Target: synaptonemal complex central element protein 3, from Sauria.

Target sequence: MAKSEPRERNYDNMVKMLEDLNRDLEKLLEEMEKLSVQATWMAYDMVVMRTNPDLANSMRRLEDAFLNCKEEMEKNWQEMLKETKGTEQKQE

Starting binder sequence: NREREREERERQLKALKKELPENKERIREMEEYLRMLKEELRRREEEGDPPGLIGFLELMIEIERKKLEIARAKVRVLEAEIAILEARNQ

Predicted structure:
Amino acid sequence: MAKSEPRERNYDNMVKMLEDLNRDLEKLLEEMEKLSVQATWMAYDMVVMRTNPDLANSMRRLEDAFLNCKEEMEKNWQEMLKETKGTEQKQE
Amino acid sequence: NREREREERERQLKALKKELPENKERIREMEEYLRMLKEELRRREEEGDPPGLIGFLELMIEIERKKLEIARAKVRVLEAEIAILEARNQ
């Protein structure tokens, strides 16, 4: 068995924390991609609605969906930023 | 066990060195897409498109900006991991 120096142990802990952070960031990207797909579908629905005789109701519903998507995006972003900062601040 | 730990670190390093350029290319693709979205927004605004459609393009742009922040953070993490592992192999 070789001696484990405090500096070497700190580097091991740092690498492990960075690996965890890398995994969390990838999961966050996946969630953001799902929101991106939802936004794309909403844009298509908006184009289709321009040919719809009952535009008032469709516009209202689409605006509500847009606000909900925006709120969910901000919420997920803030939550994942909290997890990322918490992981980054882990002790050895 | 020392040899096993060294082999594990080298395997990690090889994987990270593959992953890093993949993520940098992903950022370039995201930057290009963001530029395309901004150009499309300008075009739709000049054509007088409905405010609802403009709003959806703005949402798409904001989502891409946040994705870029995350992807750039991931690259910094990968670079730090590589630097630490390389320093330990010296």

All structures and outcomes here are computed predictions, and none was measured in an assay.

## Candidate 1

Carrying D49E+I63V+A73V, the binder was predicted to bind more weakly than the starting design. On the binder's second helix, I63 had packed against target L35, S36 and M73, whereas the shorter valine reached only M32. Binder V73 settled against target L25, and loop position 49 stayed unengaged. Binder K67 also lost its salt bridge to target E33.

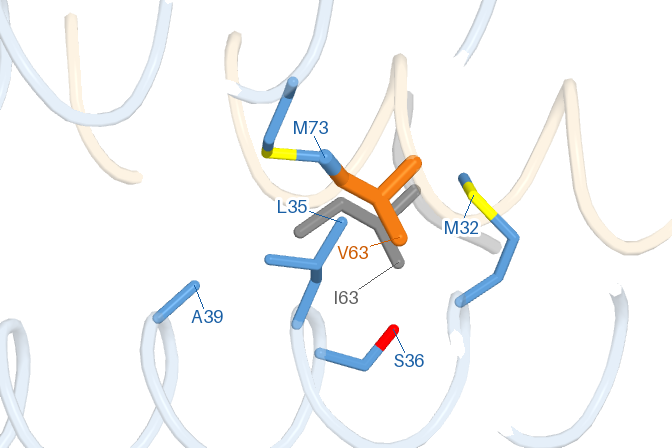
I63V near target M32, L35, S36 and M73, with the old side chain gray, the new one orange and target residues blue. Only one of the repeated predictions is pictured each time, with dashes for its possible hydrogen bonds; the text follows the consensus of the predictions, so the two can differ.

## Candidate 2

With E64L+E69D in place, the binder was expected to bind worse than the starting design. Binder E64 had grazed target S36, but leucine found no steady partner, and D69 lay against target W77 as E69 had. These small changes did not explain the decline.

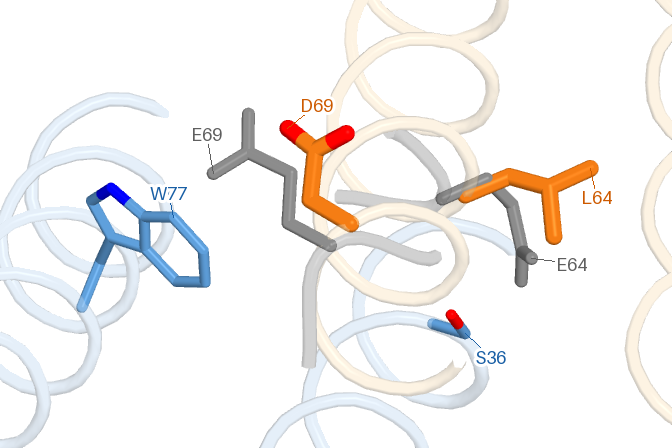
E64L and E69D with target S36 and W77.

## Candidate 3

All told, the P50M+R88M variant was predicted to bind more strongly, and it became the best design so far. In the binder's loop, P50 had rested on target R50, while methionine reached M46, a plausible nonpolar match. Near the binder's C-terminus, M88 kept the packing on target Y11 but gave up arginine's salt bridges to E8 and D12, which therefore seemed dispensable.

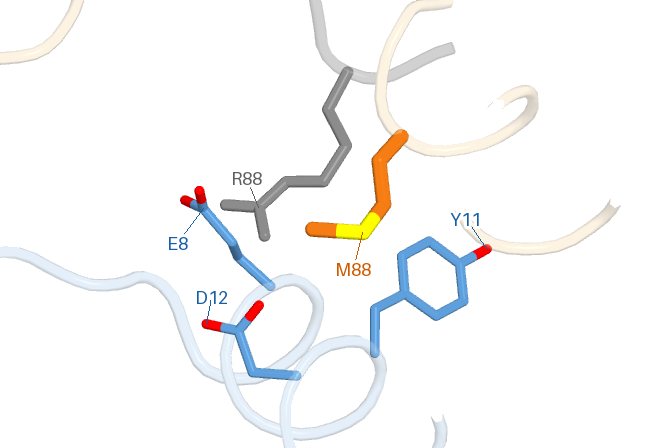
R88M with target E8, Y11 and D12.

## Candidate 4

The modelled interaction of the L59M+K74R+E81D variant lost strength against the best design so far. Binder K74 had hydrogen-bonded to target N22 and formed a salt bridge with E26; arginine kept the bridge but not the hydrogen bond. Binder D81 no longer reached target V15 and remained near the like-charged E19. Binder position 59 still touched target F66.

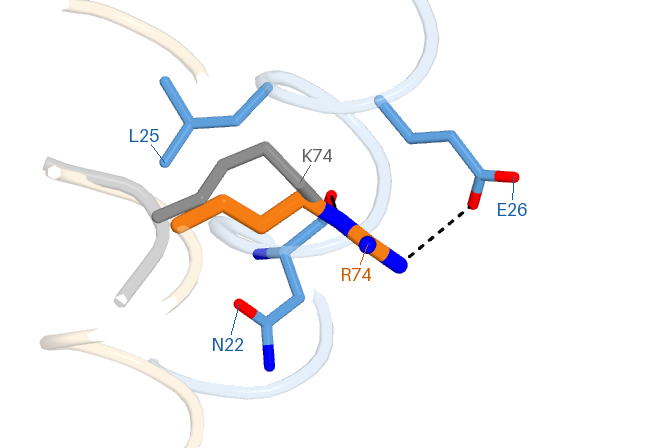
K74R with target N22, L25 and E26.

## Candidate 5

For R9M+M30Q, predicted affinity fell below that of the best design so far. On the binder's first helix, M30 had covered target L29, and the polar glutamine let go of it, possibly exposing a nonpolar patch. Binder R9 had only brushed target E8, and methionine made no lasting contact.

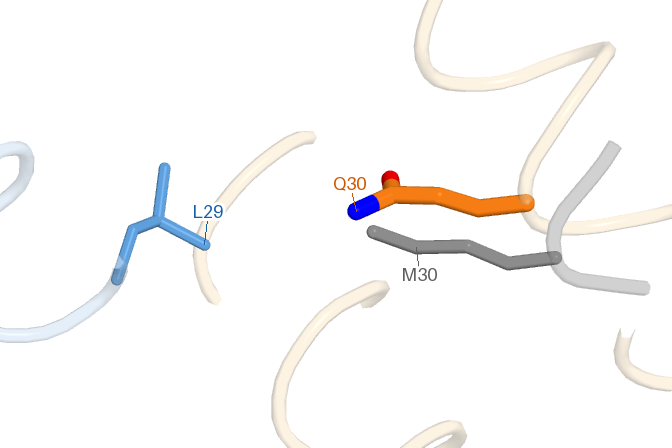
M30Q with target L29.

## Candidate 6

F56L+E62P, placed in the best design so far, appeared inconsequential for predicted binding. Binder L56 kept phenylalanine's contacts with target M42, A43 and M46, trading E63 for A39, so an aromatic ring seemed unnecessary. Binder position 62 had no steady partner before or after, and proline was tolerated despite its tendency to disrupt helices.

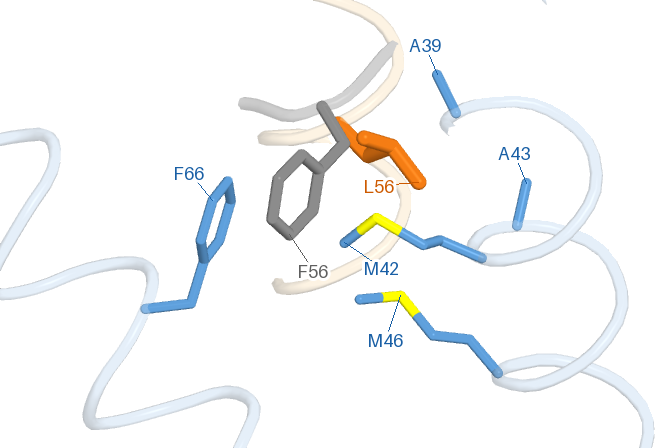
F56L with target A39, M42, A43, M46 and F66, the old binder laid onto the new pose.

## Candidate 7

Carrying K38E+V77T+E81I, the binder was predicted to bind more strongly, and it replaced the best design so far. Binder E81 had sat near target E19; isoleucine packed on both L18 and E19, plausibly relieving charge repulsion. Binder T77 kept valine's contacts with target L18 and N22 but lost L21, and position 38 stayed off the interface. No mutation was tested alone.

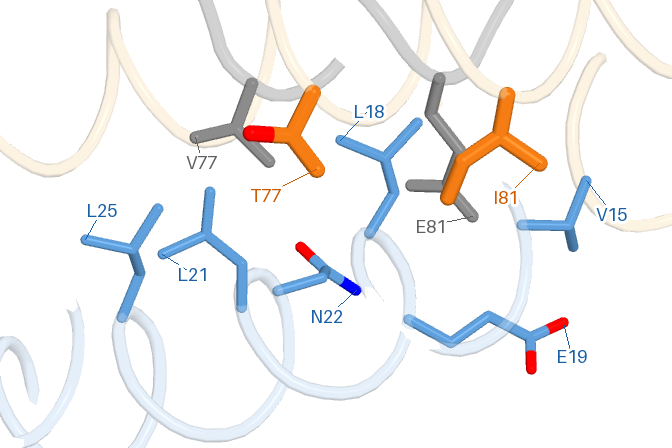
V77T and E81I with target V15, L18, E19, L21, N22 and L25.

## Candidate 8

With R26E+L59E+I70G in place, the binder was expected to bind far worse than the best design so far, and no reliable pose emerged. Binder R26 had paired with target E26, binder L59 had packed on target A39, F66, C69 and K70, and binder I70 on target L25, L28 and L29. Reversing a charge, putting an acid on a largely nonpolar surface and removing a side chain could each have contributed.

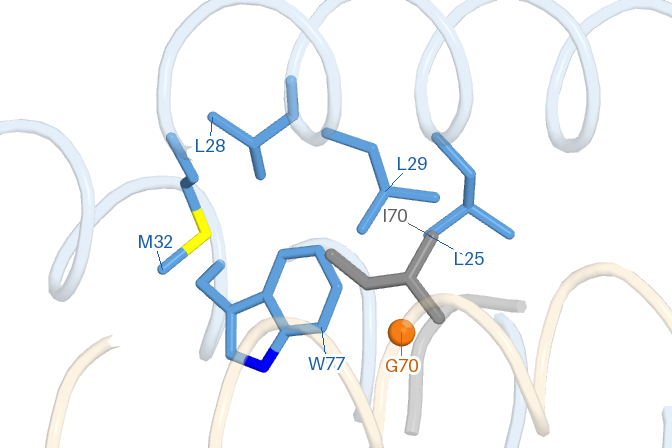
I70G with target L25, L28, L29, M32 and W77.

## Candidate 9

Overall, the Q12N+I63L variant was computed to bind about as well as the best design so far, which was kept. Binder N12 preserved glutamine's hydrogen bond to target E19. Binder L63 lost target M73 but still covered L35 and S36, suggesting that a nonpolar side chain of isoleucine's size sufficed.

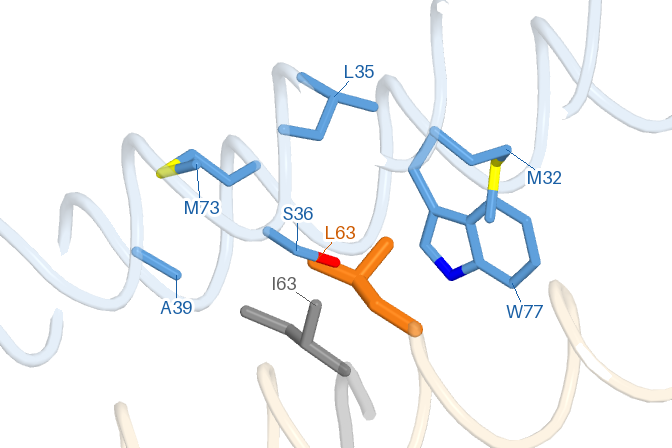
I63L with target M32, L35, S36, A39, M73 and W77.

## Candidate 10

The predicted interaction of the I63V+E69M+I84V variant was weaker than that of the best design so far. Binder V63 left target L35, S36 and M73 for F66, and binder V84 kept target Y11 and V15 but lost M14. Binder M69 packed more fully on target W77, apparently too little to offset the shortened side chains.

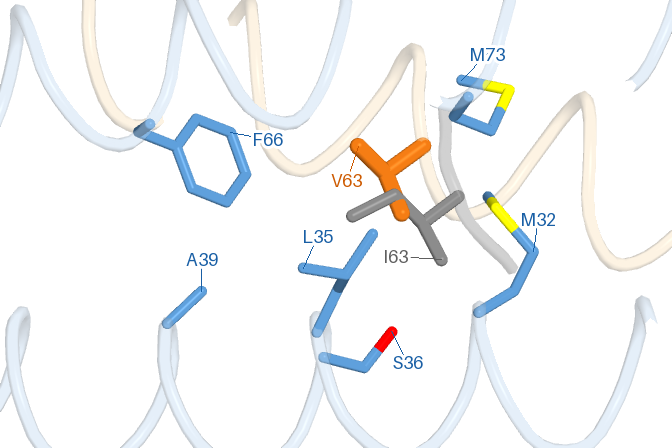
I63V with target M32, L35, S36, A39, F66 and M73.

## Candidate 11

For I63R+K74R+L78I, predicted affinity dropped far below that of the best design so far. Binder R63 hydrogen-bonded to the backbone of target M73 but abandoned L35 and S36, a spot probably ill-suited to charge. This time binder R74 kept the hydrogen bond to target N22 and lost the salt bridge to E26, as did binder R26. Binder position 78 only skimmed target N22 either way.

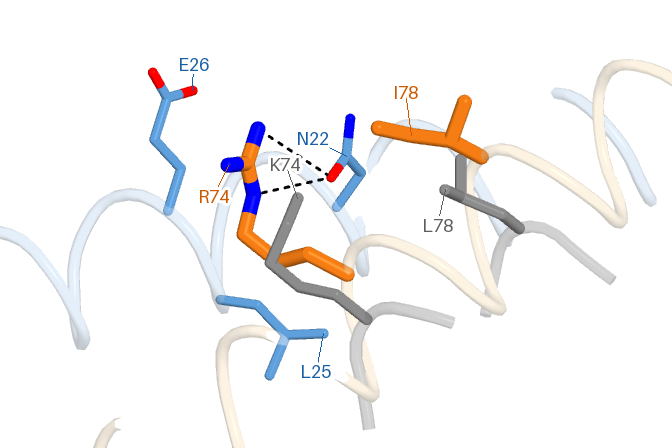
K74R and L78I with target N22, L25 and E26.

## Candidate 12

M50V+M60T+I63V, added to the best design so far, looked unfavorable to predicted binding. All three shortened a binder side chain. V50 kept target R50 but lost M46, T60 loosened methionine's hold on target A39 and T40, and V63 again missed target L35 and M73. Lost nonpolar coverage was a likely cause.

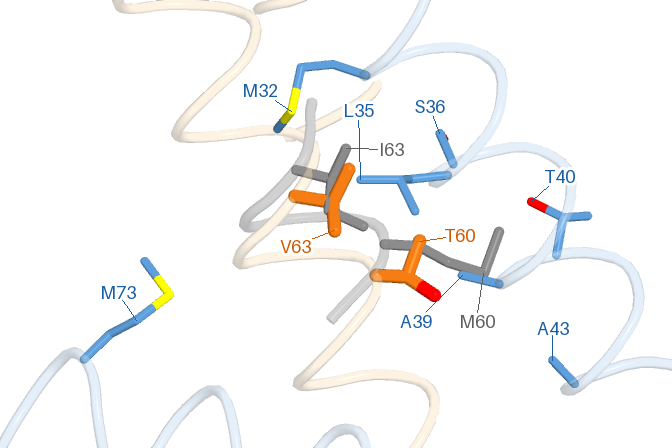
I63V and M60T with target M32, L35, S36, A39, T40, A43 and M73.

## Candidate 13

Carrying L59M+I81V, the binder was predicted to be weaker than the best design so far. Binder M59 retained target F66 but lost leucine's contacts with A39, C69 and K70. Binder V81 held target L18 but fell short of E19. Either mutation could have been responsible.

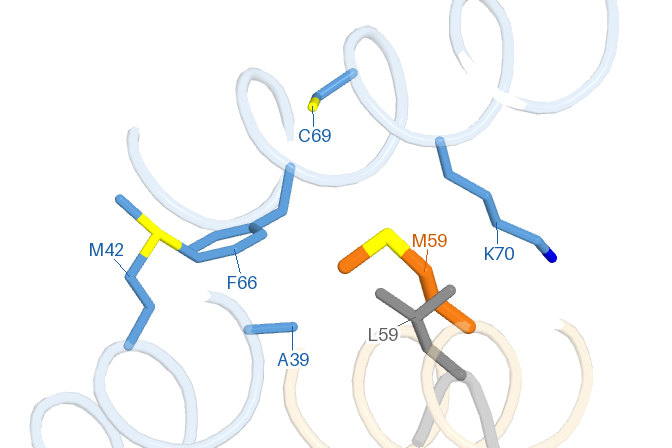
L59M with target A39, M42, F66, C69 and K70.

## Candidate 14

With R26E+Y33H+K67E in place, the binder was expected to bind far worse than the best design so far, and it could not be placed with confidence. Binder R26 and K67 had formed salt bridges with target E26 and E33, respectively, so both reversals presumably set acid against acid. Binder Y33 had made only glancing contact with target T40.

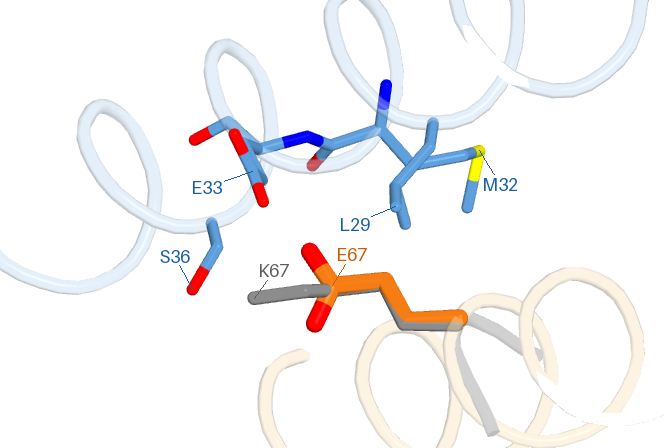
K67E with target L29, M32, E33 and S36.

## Candidate 15

On balance, the L59P+I81L variant was predicted to bind much like the best design so far, which stayed. Binder L81 kept target L18 and E19 and added V15. Binder P59 touched only target F66, as methionine had in candidate 13. That hinted that valine at 81 had been the problem there, unless leucine compensated here.

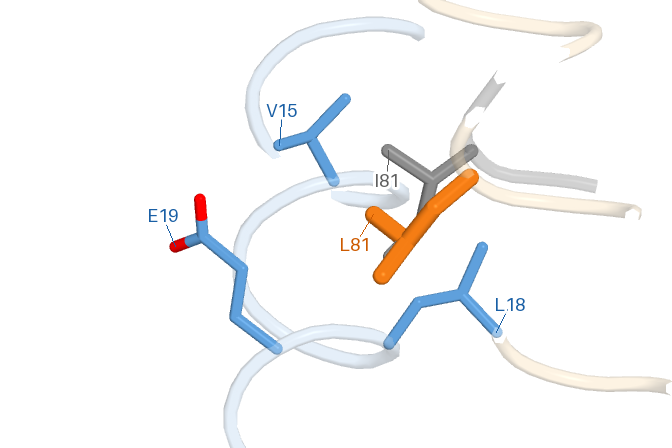
I81L with target V15, L18 and E19.

## Candidate 16

The modelled interaction of the D49R+L53V+L59D variant lost strength against the best design so far. In the binder's loop, D49 had come to form a salt bridge with target R50, which arginine could not make. Binder V53 drew back from target V47, and binder D59 lost all of leucine's packing, perhaps because a carboxylate favors water over the surface around target F66.

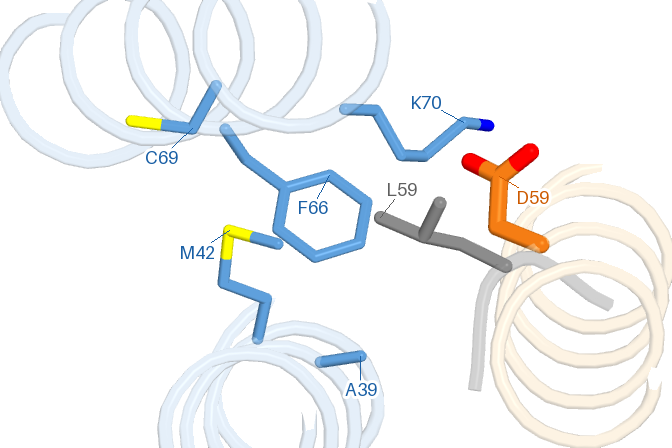
L59D with target A39, M42, F66, C69 and K70.

## Candidate 17

For F56L+L59I+I70F, predicted affinity stayed near that of the best design so far, which was retained. Binder F70 kept isoleucine's contacts with target L25, L28 and L29 and added M32, so the site seemed to have room for a ring. That may have offset binder L56 shrinking back to target M42 and A43, and binder I59 making no steady contact.

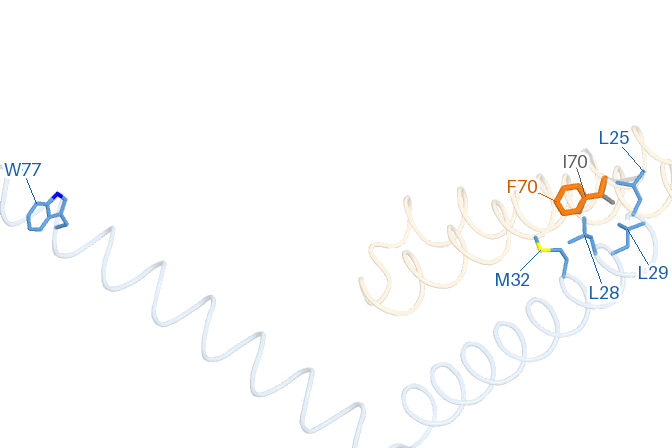
I70F with target L25, L28, L29, M32 and W77.

## Candidate 18

N23T+R44E+K66T appeared favorable to predicted binding, and this candidate became the best design so far. Binder R44 had lain near target R50, and glutamate removed that like-charge pairing without making a contact. Binder T66 kept lysine's packing on target M32 and M73 and added F66, plausibly suiting those nonpolar neighbors better. Binder position 23 touched nothing, while binder R26 gained a salt bridge to target E33. The individual contributions were not separated.

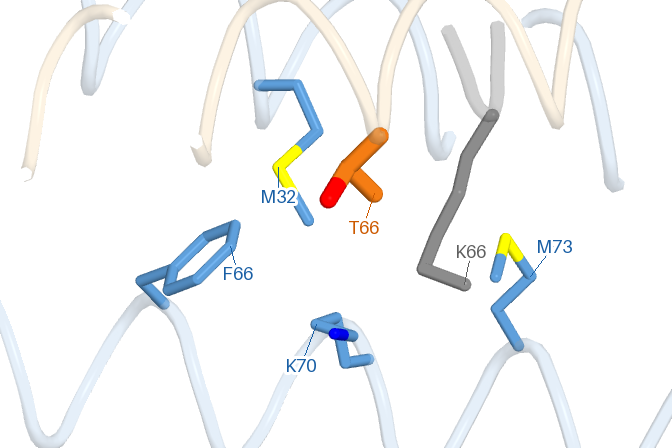
K66T with target M32, F66, K70 and M73.

## Candidate 19

Carrying E8A+K17R, the binder was predicted to be about as strong as the best design so far, and it was not carried forward. Both positions lay on the binder's first helix, and neither engaged the target before or after. Elsewhere, the salt bridge to target E33 passed from binder R26 to K67.

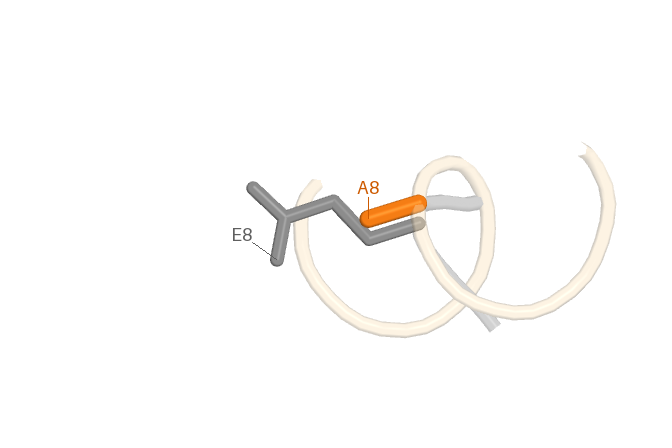
E8A, with no target residue close enough to be drawn.

## Final design and the target's preferences

The best design overall was candidate 18, which combined P50M+R88M, K38E+V77T+E81I and N23T+R44E+K66T. It had a confidently modelled interface and was predicted to bind far better than the start.

Final sequence: NREREREERERQLKALKKELPETKERIREMEEYLRMLEEELRREEEEGDMPGLIGFLELMIEIERTKLEIARAKVRTLEAIIAILEAMNQ

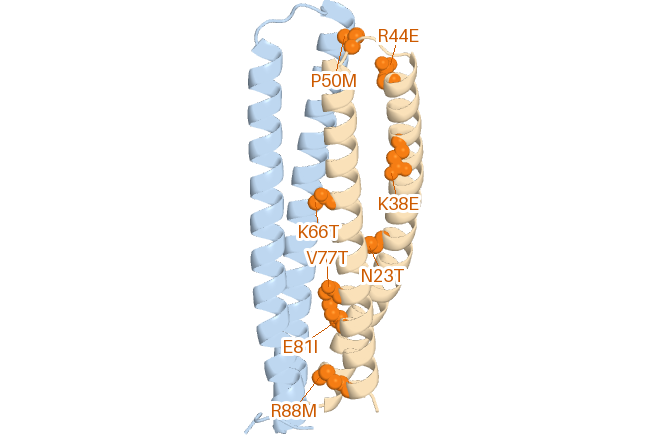
The final complex, with the target pale blue, the binder pale orange and side chains that differ from the start as orange spheres.

The predictions favored a long, mostly nonpolar face on the binder's second helix. Binder position 63, against target L35 and S36, suited isoleucine or leucine; every candidate with valine or arginine there fared worse. Position 70 accepted isoleucine or phenylalanine against target L25, L28 and L29, and position 81 suited isoleucine or leucine beside target L18 and E19. Position 56 took phenylalanine or leucine against target M42 and A43. Methionines at binder 30, 50, 60 and 88, threonines at 66 and 77, and I84 extended the packing.

Along this face, the predictions favored positive binder residues opposite target E26 and E33: R26, K67 and K74, the last also hydrogen-bonding to target N22. They disfavored candidates with acids at binder 26, 59 or 67, methionine at 59, arginine at 74, glycine at 70 or shortened nonpolar side chains at 50, 60, 81 or 84. Because mutations always came in groups, each preference remained an inference.